# Side-chain preferences at a minibinder interface with RecX

The target was the regulatory protein RecX from Gammaproteobacteria.

Target sequence: MPDLSEQAFNSSTDGRPSEIRRTAMDLLARREHSRRELKQKLKKRFRDDALIEEQLDTLAEENLQSDTRYAESFLRQRFNRGHGPVRIRQEMRQKGIPDSDIQSVFASGEYDWYTSAEEVLLRKFGPEPPEDIKEKARRARFMQYRGFESEHYQHILEH

Starting binder: MTEEEFKEKALKLVKKIRKLVEEYVRTNKDKKLIAKQLAEYFENLAKAFEKEKFLAAVILAAMARRLLEDNDPEGELSKEMIKKYYRIEELYAQ

The structures and binding effects described here, however plausible, were predicted rather than measured.

## Helix 3 and the surface around target A29

The first variant carried R66Q in binder helix 3, where the arginine had hydrogen-bonded to the backbone of target A29 and R30 and rested against R30. The swap was computed to be strongly unfavorable. No reliable binding arrangement was predicted, perhaps because the shorter, neutral glutamine could not match arginine's hold on the backbone. The starting design remained the incumbent, the best so far.

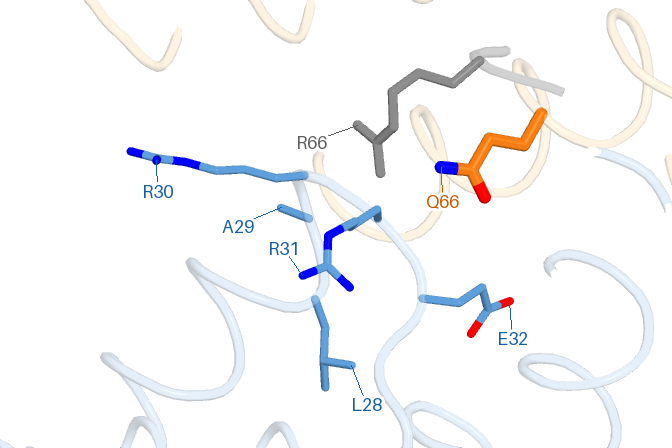
Binder swap R66Q beside target L28 to E32, with the old side chain gray, the new one orange and target residues blue. Here and below, any dashes link polar atoms that lie close in one sampled model; only those that persist from model to model count as bonds in the text.

In A56M+I59F+D70H, binder A56 had packed against target L64, and I59 against target M25, A29 and L64, while D70 had no consistent partner. This combination was also computed to be strongly unfavorable, and the binder could not be placed with confidence. Larger side chains may have crowded the hydrophobic patch, although no single swap could be blamed.

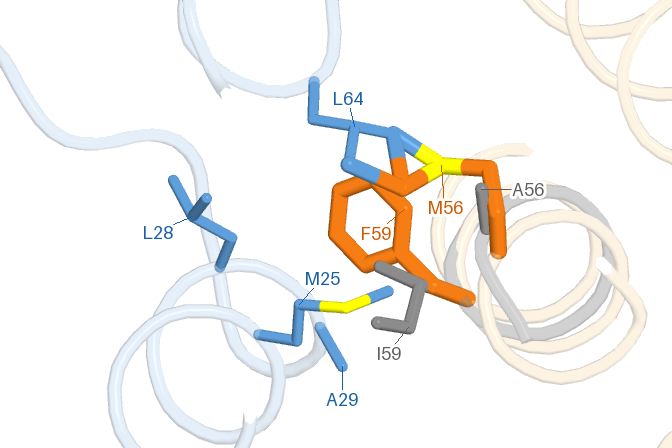
Binder swaps A56M+I59F with target M25, L28, A29 and L64.

## Positions facing target E72, M25 and L64

K36R replaced a helix 2 lysine that only grazed target E72. Computed to be favorable, the variant became the incumbent. R36 formed a salt bridge with E72, and binder Q37 gained a hydrogen bond to the same glutamate. Arginine's longer reach probably helped, outweighing lost packing against target Y111 and E32.

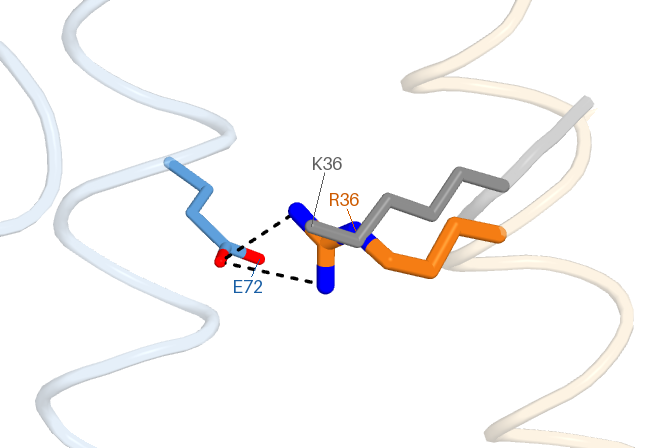
Binder swap K36R beside target E72.

Binder L55, which lay against target M25, was next changed by L55K. The swap was computed to be favorable and was carried forward. Lysine kept the M25 contact and added a salt bridge to target D26, suggesting that its hydrocarbon stem stood in for leucine while its charged tip reached the neighboring acid.

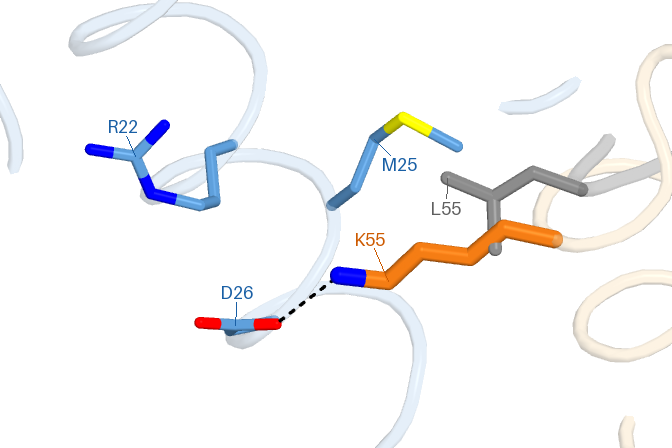
Binder swap L55K with target R22, M25 and D26.

Y41R+L60F altered both interface helices. The tyrosine had hydrogen-bonded to target E32 and R69 and leaned on R69, while the leucine had touched target L64. The pair was computed to be favorable, and both swaps joined the incumbent. F60 covered target N63 as well as L64, and binder N44 gained a hydrogen bond to that asparagine. R41 stayed against target R69 despite their like charges. The broader aromatic surface was a plausible source of the gain, but neither swap was tested alone.

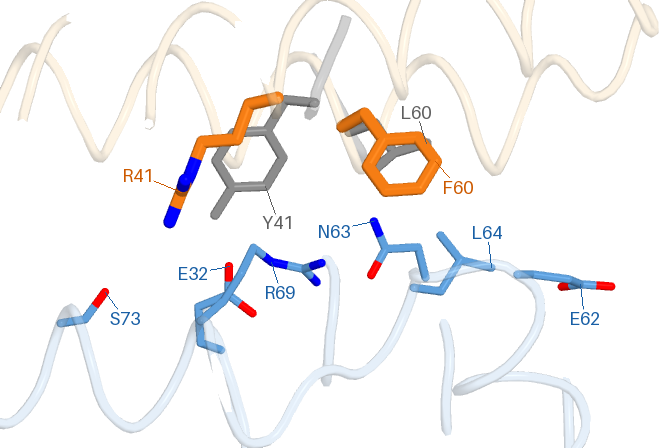
Binder swaps Y41R+L60F with target E32, N63, L64 and R69.

K55L restored leucine in place of the lysine that spanned target M25 and D26. The reversal was computed to be strongly unfavorable, so lysine stayed. No dependable complex emerged, suggesting that the D26 salt bridge mattered in this sequence background.

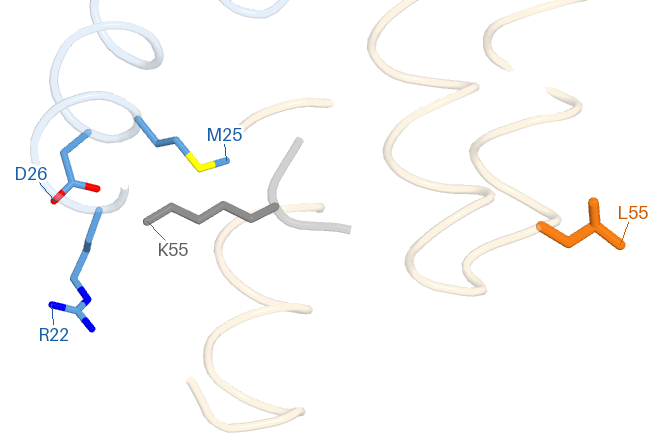
Binder swap K55L, overlaid on the earlier design's pose, with target R22, M25 and D26.

## Helix 3 from target A29 to R76

The next variant combined R36V+F60L+R66E. By now binder R36 only skimmed target E72, whereas F60 lay on target N63 and L64, and R66 bonded to the backbone of target A29 and R30. Together the swaps were computed to be strongly unfavorable and were discarded. The model gave no trustworthy placement. Glutamate cannot donate hydrogen bonds to backbone carbonyls, which made R66E a likely contributor, in line with R66Q.

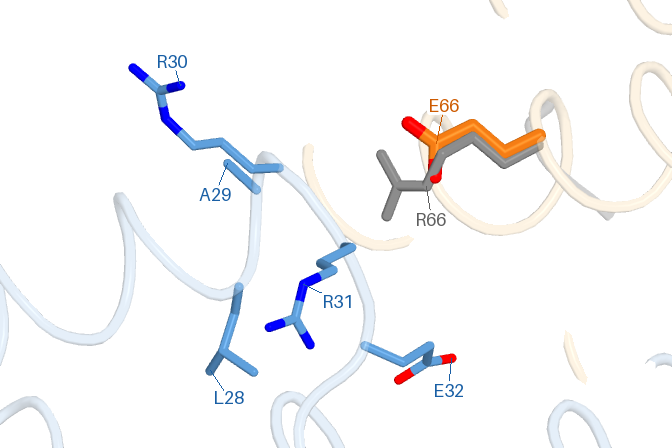
Binder swap R66E beside target L28 to E32.

K55L+M63N+N71A replaced the lysine contacting target M25 and D26, a methionine packed against target E32 and R69, and an asparagine that touched and hydrogen-bonded to target R76. This set was computed to be favorable and became the incumbent. L55 and A71 kept only their packing, on M25 and R76 respectively, and binder N63 made little contact. Elsewhere, binder R41 gained a salt bridge to target E72, and binder D70 a hydrogen bond to target Q77. Because K55L alone had been so costly, one or both smaller side chains apparently compensated, perhaps by letting the helices settle into these new contacts.

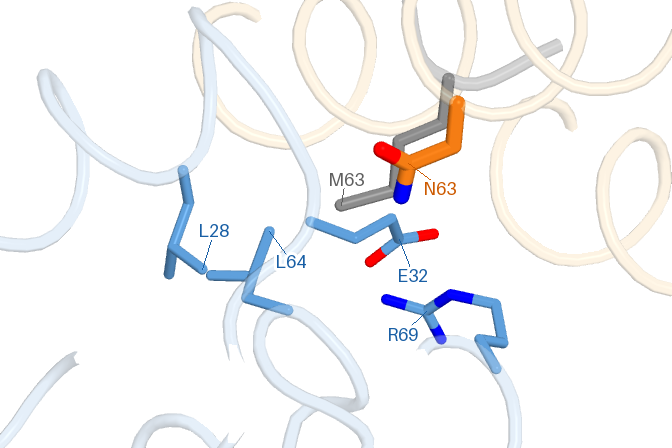
Binder swap M63N with target L28, E32, L64 and R69.

L67I changed a leucine that only brushed target R76. The effect was computed to be unfavorable, and leucine was retained. Isoleucine made equally little contact, but the bond from binder D70 to target Q77 disappeared. Branching close to the backbone may have nudged this end of helix 3.

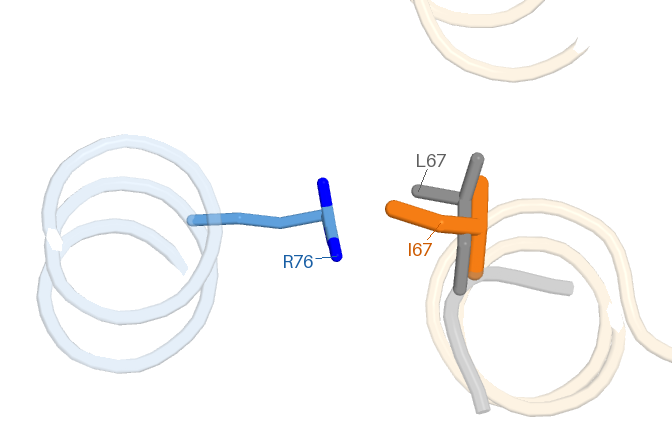
Binder swap L67I beside target R76.

## The scaffold and the hydrophobic patch

D30N+I82L involved a binder loop residue and a helix 4 residue, neither in steady contact with RecX. The pair was computed to be neutral and was not adopted. The replacements likewise found no partner, which probably explained the indifference, although binder R66 lost its packing on target R30.

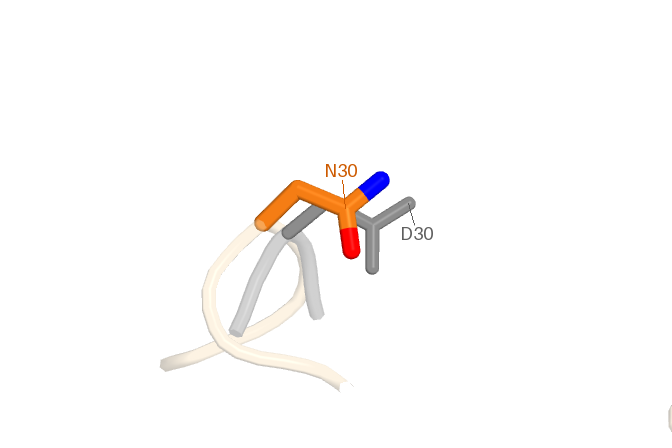
Binder swap D30N, with no target residue near enough to be drawn.

V14I+K19P+F60L joined two helix 1 positions lacking steady target contacts with the phenylalanine that covered target N63 and L64. Computed to be unfavorable, the variant was set aside. L60 scarcely reached either residue, and binder D70 traded its bond to target Q77 for a salt bridge with target R76. Reduced packing, a helix disturbed by proline, or both could have been responsible.

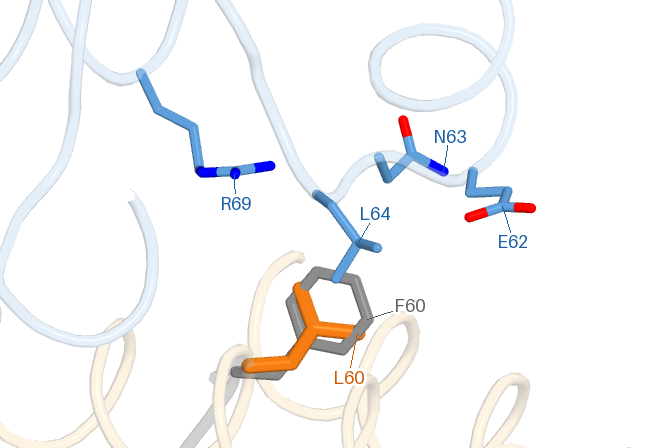
Binder swap F60L with target E62, N63, L64 and R69.

L55I exchanged the leucine resting on target M25 for its isomer. Essentially no change was computed, and the incumbent stood. Isoleucine packed on the same methionine, so this contact seemed tolerant of either shape.

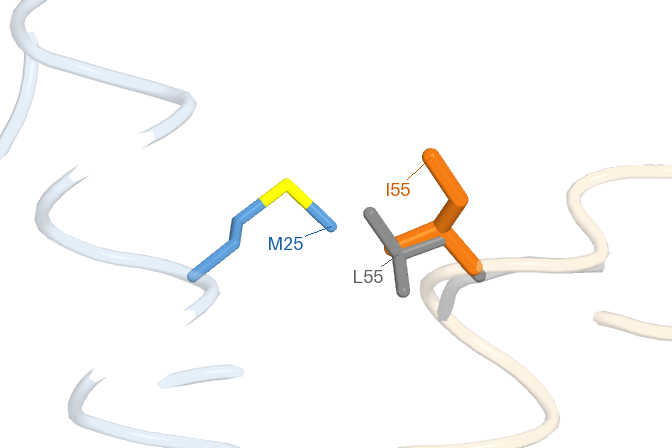
Binder swap L55I beside target M25.

## Helix 2 and the charges around target E72

E40D shortened a binder glutamate that sat near the similarly charged target E72. This swap too was computed to be neutral and was left out. Aspartate made no lasting target contact, implying that the apparent repulsion had cost little.

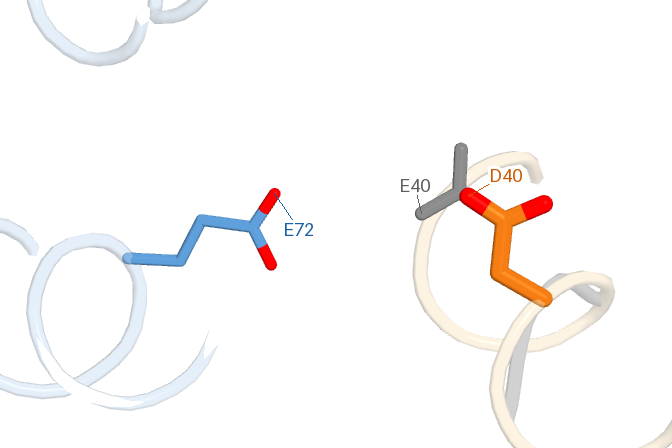
Binder swap E40D beside target E72.

In Q37D+A56I+I59M, the glutamine had packed on target E72 and hydrogen-bonded to target R76. The alanine had touched target L64, and the isoleucine target M25, L28, A29 and L64. The combination was computed to be strongly unfavorable and was dropped. D37 formed a salt bridge with R76 but brought negative charge close to E72, while binder R41 left E72 for target E32 and S73 and approached the positive R76. I56 and M59 kept their predecessors' partners. Either the rearranged charges or a poorer hydrophobic fit may have caused the loss.

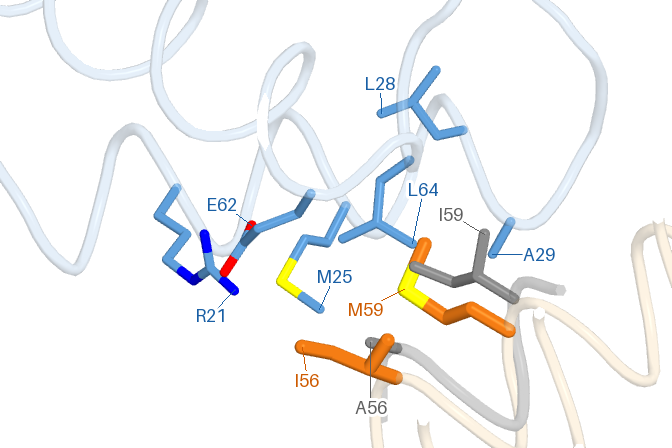
Binder swaps A56I+I59M with target M25, L28, A29 and L64.

R41K replaced the arginine that lay against target R69 and paired with target E72. Although it conserved charge, the swap was computed to be unfavorable, and arginine stayed. Lysine paired with target E32 instead and remained near R69 without packing on it. Binder D70 again switched from target Q77 to R76, and binder A71 lost its R76 contact. Arginine's flat, far-reaching head group probably suited simultaneous packing and charge pairing better.

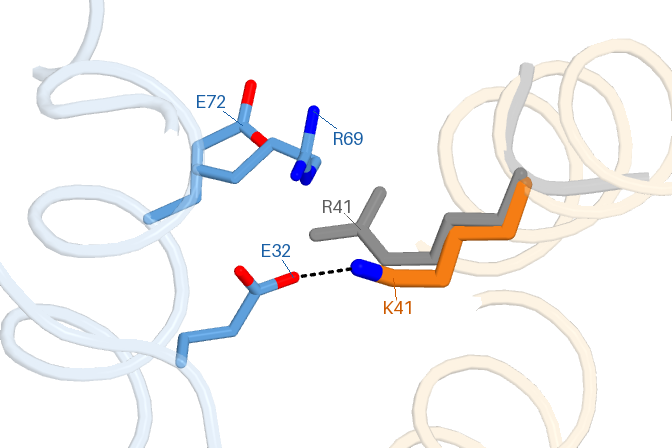
Binder swap R41K with target E32, R69 and E72.

## The contact face of helix 3

F60V+R66M+A71T changed the phenylalanine on target N63 and L64, the alanine on target R76, and the arginine that bonded to the backbone of target A29 and R30 while lying along R30 and R31. The result was computed to be strongly unfavorable, and none of the swaps was kept. V60 hardly reached L64, M66 preserved the packing without the hydrogen bonds, and T71 still touched R76. Binder L33 also lost target G109 and Y111. The losses at positions 60 and 66 were plausible causes, though their shares could not be separated.

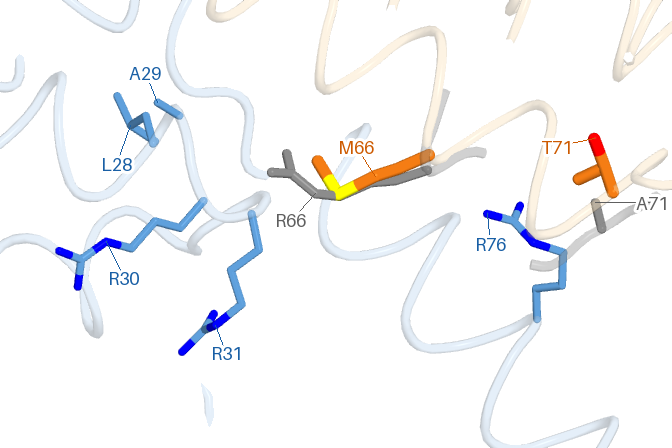
Binder swaps R66M+A71T with target A29, R30, R31 and R76.

In F60L+N63Q, binder F60 had covered target N63 and L64, while the binder's own N63 had only glanced off target L28, E32 and R69. The pair was computed to be unfavorable, leaving the incumbent in place. Q63 packed on E32 and hydrogen-bonded to R69 and the L64 backbone, but L60 touched only L64, and binder D70 again left target Q77 for R76. The added contacts, including a salt bridge from binder K53 to target E62, apparently did not repay these losses.

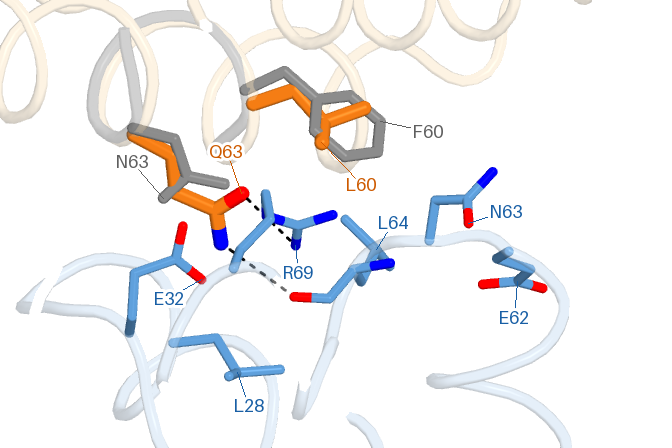
Binder swaps F60L+N63Q with target E32, N63, L64 and R69.

## The interface as a whole

The best design was the K55L+M63N+N71A variant, which differed from the start by K36R+Y41R+L60F+M63N+N71A. It was computed to be far more favorable than the starting binder, with a confidently predicted interface.

Final binder: MTEEEFKEKALKLVKKIRKLVEEYVRTNKDKKLIARQLAERFENLAKAFEKEKFLAAVIFAANARRLLEDADPEGELSKEMIKKYYRIEELYAQ

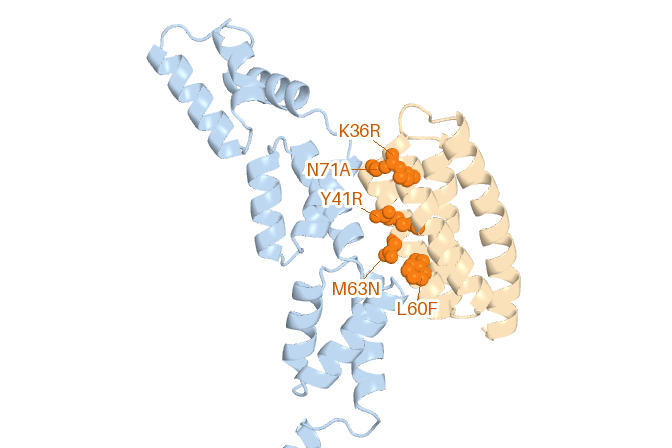
The final complex, with the target pale blue, the binder pale orange and side chains that differ from the start as orange spheres.

The predictions favored a hydrophobic face on binder helix 3, with a small A56 against target L64, I59 among target M25, L28, A29 and L64, and an aromatic F60 across target N63 and L64. Variants that enlarged binder position 56, replaced I59 or shrank F60 all fared worse, though always with accompanying swaps. Arginine was preferred at binder position 66, where it hydrogen-bonded to the target backbone, and every variant lacking it was computed to be strongly unfavorable.

On helix 2, the predictions favored arginine at positions 36 and 41 near target E72, with lysine a poorer choice at both, and a neutral Q37 reaching target R76. Binder L33 and N44 supplied flanking contacts. Binder position 55 depended on context, preferring lysine while M63 and N71 were present but accepting leucine or isoleucine alongside the smaller N63 and A71. The predictions also argued against L67I and other changes that cost binder D70 its bond to target Q77, even when they added contacts elsewhere.